# Exploring a minibinder against flavodoxin

The binder covers a helical stretch and several neighboring loops on flavodoxin from *Paucilactobacillus suebicus*. This surface mixes methionine, aromatic and acidic side chains with serines and threonines.

Target sequence: MLILDKTLAIYYSRTGTTRRIAEQVASNTNADIYEITLAEALPNDMYAVAELATNQYETNHLPALNKLPVIDHYDTILIGGPVWSGKLATPIASLLQSVDFSNKNVAAFCTSTGSYAEYDSSFRQYCQTGNLFPGLYLGNSVNETRINQWVSQI

Starting binder, 66 residues: SAFDVVFEQVKDVLIAKNDKEGLKQLEQARKDYLAAMKAVGGSKEGQAAVIKHYANILKVMLDWYQ

The two are predicted to dock like this:
């Protein structure tokens, strides 16, 4: 059984990799999908983005987001983002601090070209509400079997 | 150092992608790192903080294409 009651997939994507994976996750789970975006656009300069993100972590001054989804009617929330420096991306940290997930099942998925060793621990640090389930690590390739197995455990 | 390890990783990725603008930005990050290391002088605590800060920056740069 791959269908959860009412499921919403929320994601942040800088380059489209996470968007592609989130679309597949939503398709496999029959979820609605919502992209969060930053109130202020990131610079195009790779070094400037990296410095900004590092400072956001170090100061815990997380980025402002545009309109957030209304989650009241969903039972399960899947939350996806890229891995930045082994941890959740700062837009996802901001989402987790801005939304109350009480009485929701919550599970993370992430996309990475490198290490994700601290992703689960950093996600748990910021996700203080809801019933948090184990997350799914994905590289840049879709694997329907892994997605289905992961969701079956929620 | 942790900076040197990540610097080579980012450099290898950028060369493989033929990203000349990215390579210029990586070299700027190296210059800023060396300037910060000079500014903290012989303080071991200061040096460790600079290494960690710039290594983290480079790790985010490594993840640029997520």
């Amino acid at each position: 059984m791959l269908i959860l009651d009412k499921t919403l997939a929320i994601y942040y994507s800088r380059t489209g990799t996470t968007r592609r994976i989130a679309e597949q996750v939503a398709s496999n789970t029959n979820a609605d999908i919502y992209e969060i975006t930053l109130a202020e656009a990131l610079p195009n300069d790779m070094y400037a983005v990296a410095e900004l993100a590092t400072n956001q972590y170090e100061t815990n001054h997380l980025p402002a987001l545009n309109k957030l989804p209304v989650i009241d009617h969903y039972d399960t929330i899947l939350i996806g983002g890229p891995v930045w420096s082994g941890k959740l991306a700062t837009p996802i940290a901001s989402l987790l601090q801005s939304v109350d997930f009480s009485n929701k099942n919550v599970a993370a998925f992430c996309t990475s070209t490198g290490s994700y060793a601290e992703y689960d621990s950093s996600f748990r640090q910021y996700c203080q509400t809801g019933n948090l389930f184990p997350g799914l690590y994905l590289g840049n390739s879709v694997n329907e079997t892994r997605i289905n197995q992961w969701v079956s455990q929620i | 150092s942790a900076f040197d390890v990540v610097f080579e990783q980012v450099k290898d990725v950028l060369i493989a992608k033929n990203d000349k603008e990215g390579l210029k930005q990586l070299e700027q990050a190296r210059k800023d790192y060396l300037a910060a290391m000079k500014a903290v002088g012989g303080s071991k605590e200061g040096q460790a903080a600079v290494i960690k800060h710039y290594a983290n920056i480079l790790k985010v740069m490594l993840d640029w294409y997520q």

All structures and outcomes here are computed predictions, with no experiments behind them. Each variant is the running best with one mutation in the binder.

## 1. Lys59His

Lys59, in the binder's third helix, rests against target Ser85. Does histidine change predicted binding at all?

Not really. Histidine keeps the Ser85 contact, which apparently does not require lysine.

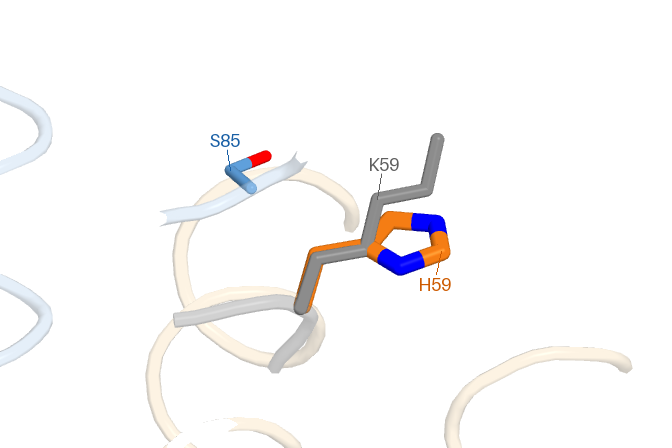
Lys59His beside target Ser85, with the old side chain gray, the new one orange and the target blue. Dashes in these pictures mark polar contacts in a single prediction; the text counts only contacts that most of the models share.

## 2. Asp63Tyr

Asp63, late in the binder's third helix, touches target Trp84 and hydrogen-bonds to the Ser85 backbone. Is tyrosine a predicted improvement or a liability?

Neither. The ring only grazes target Val83, Ser85 and Gly86, so the aspartate contacts it gives up may be worth little.

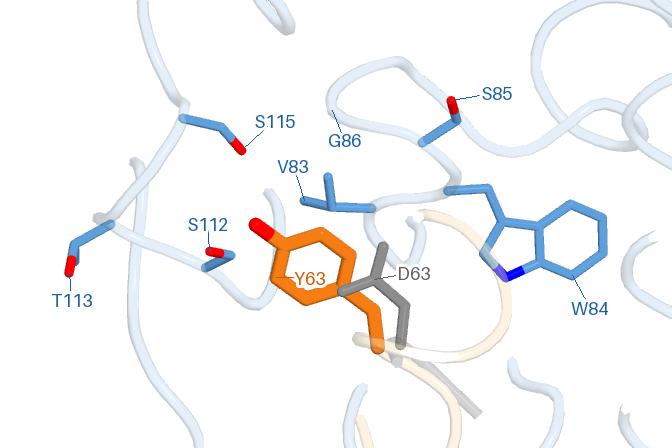
Asp63Tyr with target Val83, Trp84, Ser85 and Gly86.

## 3. Leu14Ala

Leu14, in the binder's first helix, lies against target Met46. Should we expect alanine to hurt binding?

No, it is essentially neutral. Alanine makes no lasting contact, but binder Tyr65 now meets Met46 and may compensate.

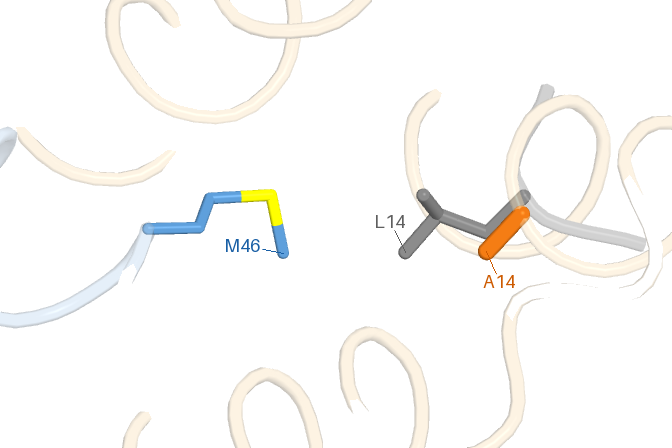
Leu14Ala near target Met46.

## 4. Asp63Glu

Binder Asp63 still contacts target Trp84 and the Ser85 backbone. Does lengthening it to glutamate do anything to modelled binding?

Yes, it strengthens it, and this variant becomes the running best. Glu63 fits against target Val83, Ser112 and Thr113 and hydrogen-bonds to the backbone of Thr113 and Gly114. Binder Leu62 also gains a contact with Thr113. The extra methylene probably lets the carboxylate reach the loop's backbone NH groups, which are good partners for a negative charge.

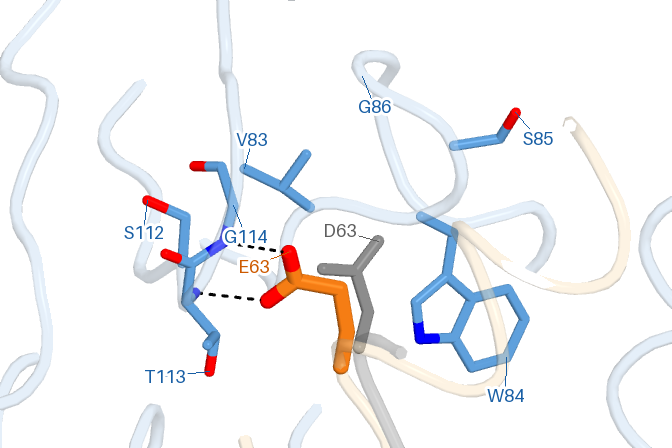
Asp63Glu with target Val83, Trp84, Ser85, Ser112, Thr113 and Gly114.

## 5. Glu63Leu

Binder Glu63 now bonds to the backbone of target Thr113 and Gly114. Does leucine improve predicted binding, or is it a liability?

It is a large liability. Leucine touches only target Val83. Its side chain cannot form hydrogen bonds, which likely explains the loss.

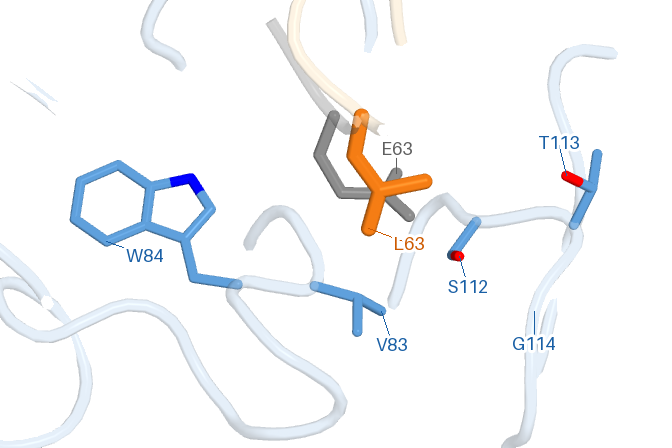
Glu63Leu with target Val83, Thr113 and Gly114.

## 6. Gln25Asn

Gln25, in the binder's second helix, hydrogen-bonds to target Asp45 and the backbone of Met46 and Tyr47. Does the shorter asparagine hurt computed binding?

No, it stays about level. Asparagine reaches the same hydrogen-bond partners, so the extra length seems dispensable.

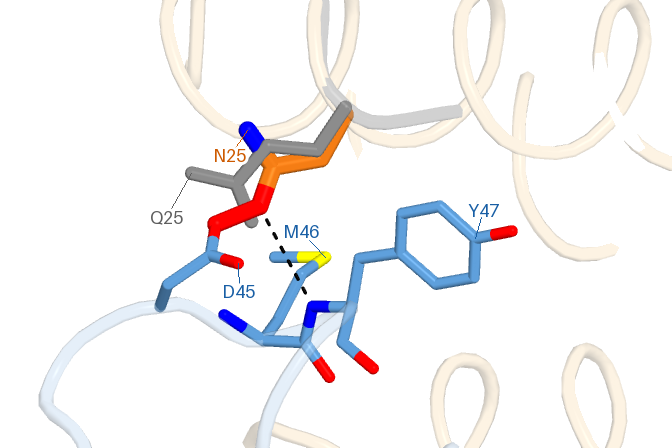
Gln25Asn with target Asp45, Met46 and Tyr47.

## 7. Gln66Asn

The binder's last residue, Gln66, hydrogen-bonds to target Thr111, Thr113, Asn140 and the Ser112 backbone, while its own backbone bonds to Thr15. Does asparagine make any difference to predicted binding?

Yes, it strengthens it, and Asp63Glu + Gln66Asn becomes the running best. Asn66 bonds to both the side chain and backbone of target Thr111, keeps the Thr15 bond and sits against Ser112. Binder Glu63 also picks up target Trp84. The shorter amide may fit these loops more snugly, despite giving up some partners.

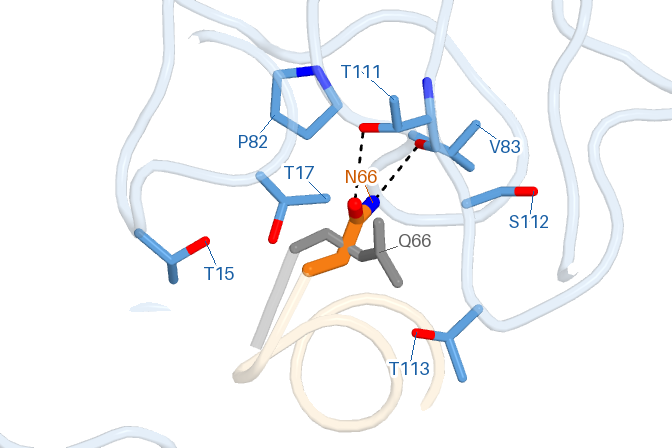
Gln66Asn with target Thr15, Thr111, Ser112 and Thr113.

## 8. Leu14Ala

Binder Leu14 still touches target Met46. In the new running best, is alanine expected to help or hinder binding?

It hinders it. Again the contact disappears and binder Tyr65 meets Met46, so these contacts do not explain why the same mutation was neutral earlier. Tolerance in one design need not carry over to another.

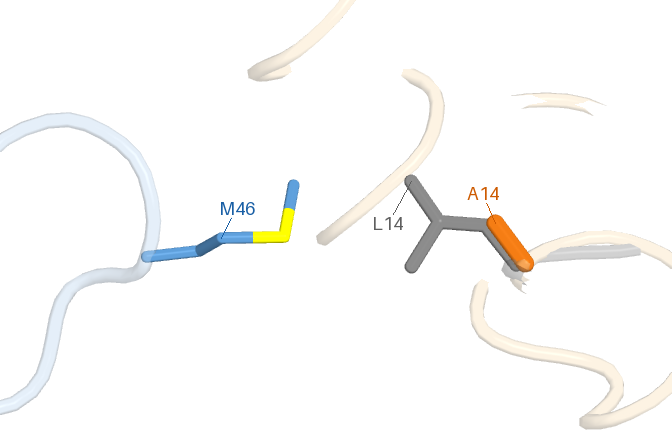
Leu14Ala beside target Met46.

## 9. Ile57Tyr

Ile57, in the binder's third helix, nestles among target Tyr47, Ala50, Glu51 and Thr54. Does tyrosine hurt modelled binding?

Yes, severely. Tyr57 contacts only Tyr47, and the binder shifts on the target, with its Leu14 leaving target Met46. The ring is probably too large for the space that isoleucine fills against the target helix.

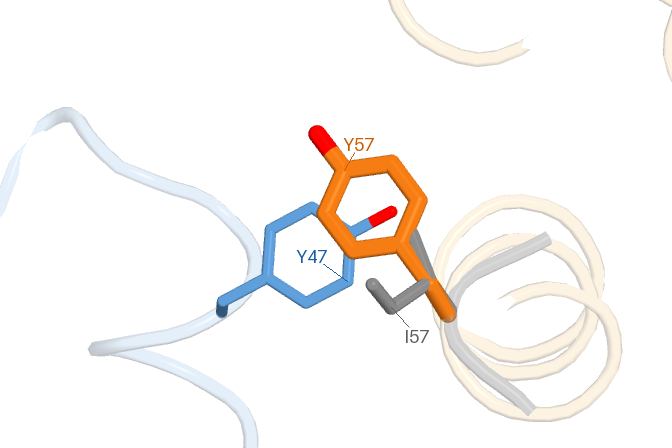
Ile57Tyr with target Tyr47, the old binder overlaid on the new pose.

## 10. Gln25Glu

Binder Gln25 bonds to target Asp45 and the backbone of Met46 and Tyr47. Does glutamate affect predicted binding at all?

Not really. The Asp45 bond gives way to a close approach of negative charges, but the backbone bonds persist. The position appears tolerant.

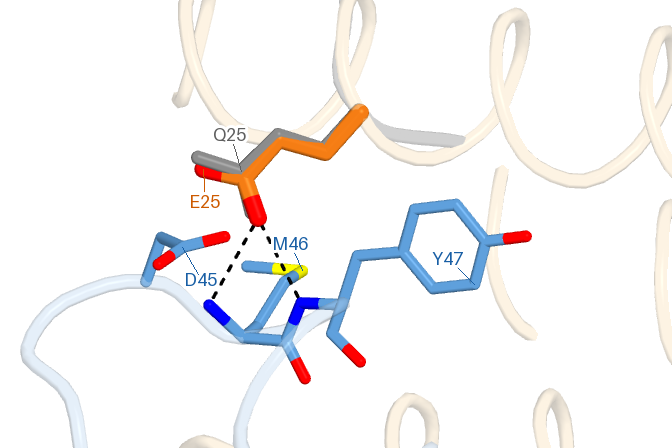
Gln25Glu with target Asp45, Met46 and Tyr47.

## 11. Leu62Pro

Leu62, in the binder's third helix, leans on target Thr113. Is proline an asset or a liability for computed binding?

It is a major liability. Proline hardly reaches Thr113, and binder Asn56, Val60 and Met61 lose contacts too. Lacking a backbone NH, proline probably distorts the helix that presents them.

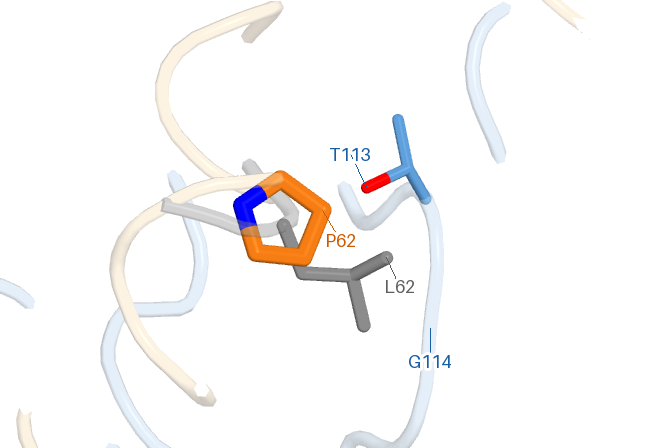
Leu62Pro with target Thr113 and Gly114.

## 12. Asn66Asp

Binder Asn66 bonds to the side chain and backbone of target Thr111. Is the similarly shaped aspartate expected to hurt binding?

Yes, greatly. Asp66 keeps the bond to target Thr15 and adds one to Thr113, but leaves Thr111 and Ser112. Losing the amide's hydrogen-bond donor is a likely cause, and extra negative charge near binder Glu63 may contribute.

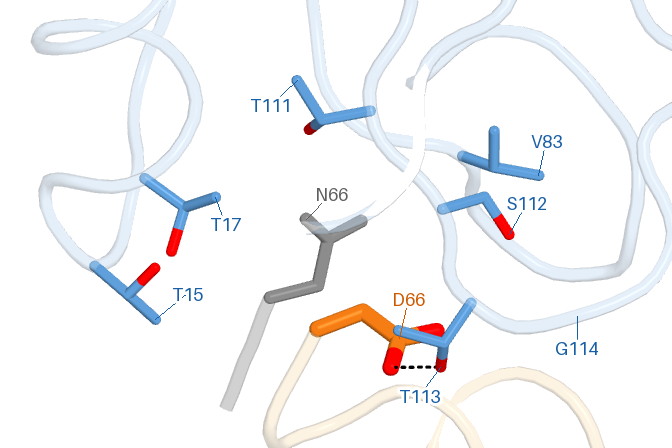
Asn66Asp with target Thr15, Thr111, Ser112 and Thr113.

## 13. Ala29Glu

Ala29, in the binder's second helix, sits against target Tyr47. Does glutamate do anything to predicted binding?

Yes, it weakens it. Glu29 still touches Tyr47, but binder Gln25 loses contacts with target Asp45 and Met46. A larger, charged side chain may keep this helix from settling close.

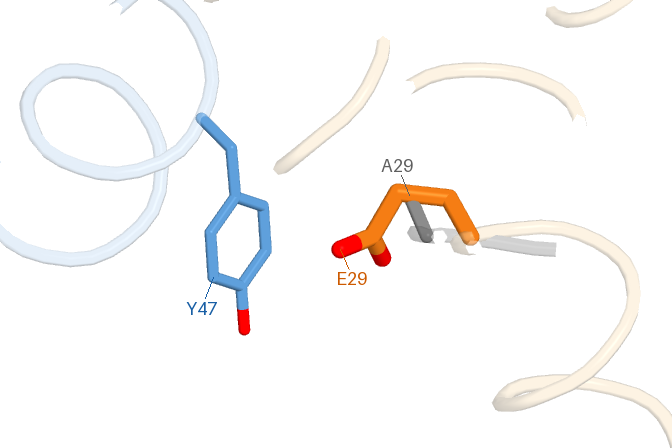
Ala29Glu beside target Tyr47.

## 14. Asn66Tyr

Binder Asn66 tucks against target Thr111 and Ser112. Does tyrosine improve modelled binding, or set it back?

It sets it back. Tyr66 lies against target Ser112, Thr113 and Asn140, but this packing apparently cannot replace the lost Thr111 hydrogen bonds.

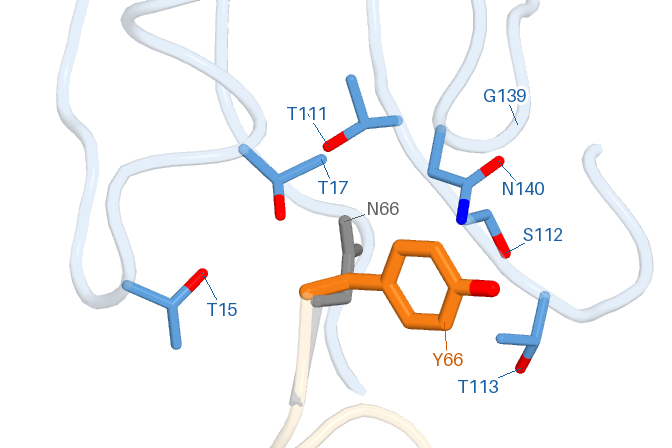
Asn66Tyr with target Thr111, Ser112, Thr113 and Asn140.

## 15. Gln25Met

Binder Gln25 makes hydrogen bonds along target Asp45, Met46 and Tyr47. Does nonpolar methionine harm predicted binding?

No, it is essentially neutral. Methionine touches the same residues without those bonds, suggesting that they add little or that packing can replace them.

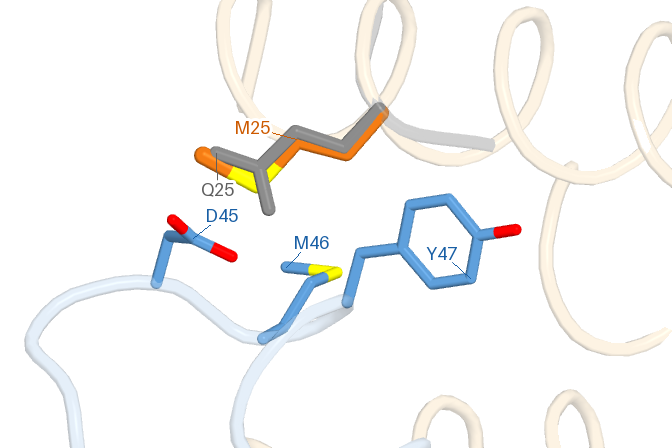
Gln25Met with target Asp45, Met46 and Tyr47.

## 16. Asn66Ser

The amide of binder Asn66 engages target Thr111. Does serine, also polar, alter computed binding?

Yes, it weakens it. Ser66 retains target Thr15 and Ser112 but loses Thr111, probably because it is too short. Binder Leu62 and Glu63 also shed contacts.

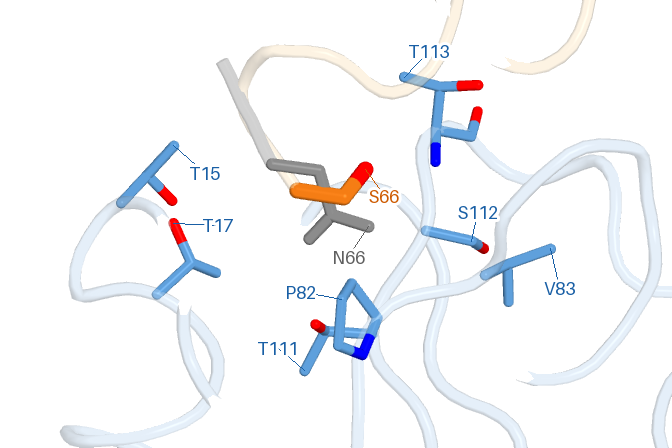
Asn66Ser with target Thr15, Thr111 and Ser112.

## 17. Glu63Trp

Binder Glu63 touches target Val83, Trp84 and Ser112 and bonds to the backbone of Thr113 and Gly114. Is tryptophan a predicted gain or a liability?

It is a serious liability. The ring lies against target Arg14, Val49 and Trp84, and the backbone bonds vanish. As with leucine, hydrophobic contact seems a poor substitute for them.

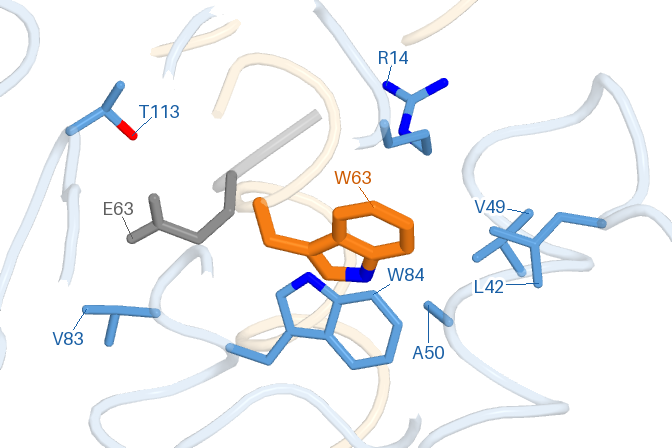
Glu63Trp with target Arg14, Val49, Trp84 and Thr113.

## 18. Met61Gln

Met61, in the binder's third helix, presses against target Met46, Tyr47 and Ala50. Should we expect glutamine to hurt binding?

Yes, badly. No reliable bound arrangement emerges, so the new contacts are unknown. One plausible cause is the cost of burying a polar amide in a hydrophobic patch.

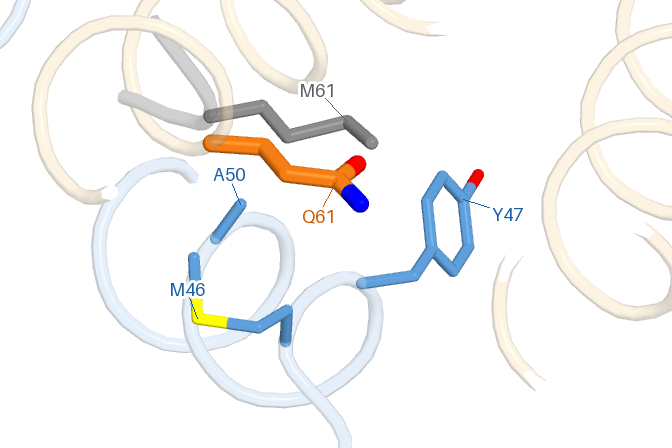
Met61Gln with target Met46, Tyr47 and Ala50.

## 19. Lys59Glu

Binder Lys59 touches target Ser85. Does reversing its charge change predicted binding at all?

Not really. Glutamate keeps that contact, as histidine did, suggesting that charge matters little here.

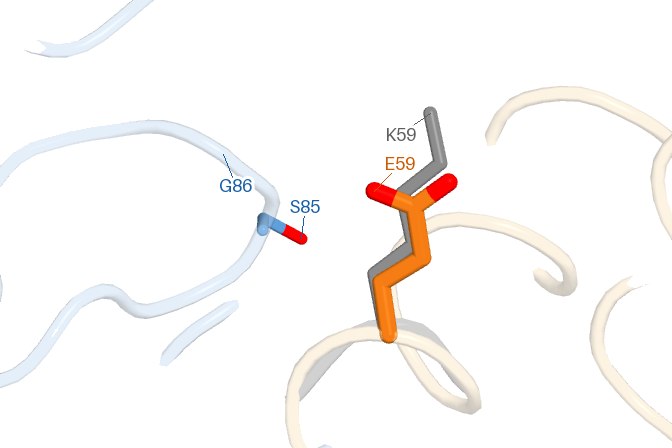
Lys59Glu with target Ser85 and Gly86.

## What this target wants

The overall best is Asp63Glu + Gln66Asn. It is predicted to bind far better than the starting design, and its interface is modelled with confidence.

Final sequence: SAFDVVFEQVKDVLIAKNDKEGLKQLEQARKDYLAAMKAVGGSKEGQAAVIKHYANILKVMLEWYN

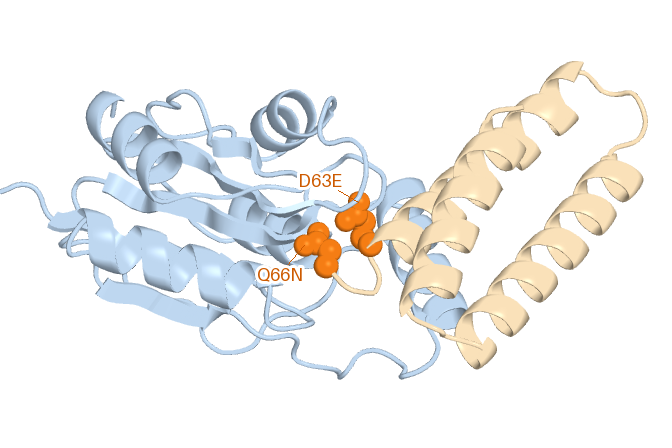
The final complex, with the target pale blue, the binder pale orange and the Asp63Glu + Gln66Asn side chains as orange spheres.

The predictions favor precisely sized polar side chains at the binder's C-terminal end. Position 63 does best with glutamate, which reaches the backbone of target Thr113 and Gly114, while leucine and tryptophan fare far worse. Position 66 does best with asparagine bonded to target Thr111, ahead of glutamine, serine and tyrosine and far ahead of aspartate.

They also favor closely fitting nonpolar side chains around target Met46, Tyr47 and Ala50: binder Ile57, Met61, Ala29 and, in the improved design, Leu14. Binder positions 25 and 59 accept every substitution tried. Other binder contacts, including Asp32, His53, Val60 and Trp64, remain untested.

The predictions argue against a bulky ring at binder position 57, a polar amide at 61, a long acidic side chain at 29 and a helix-breaking proline at 62.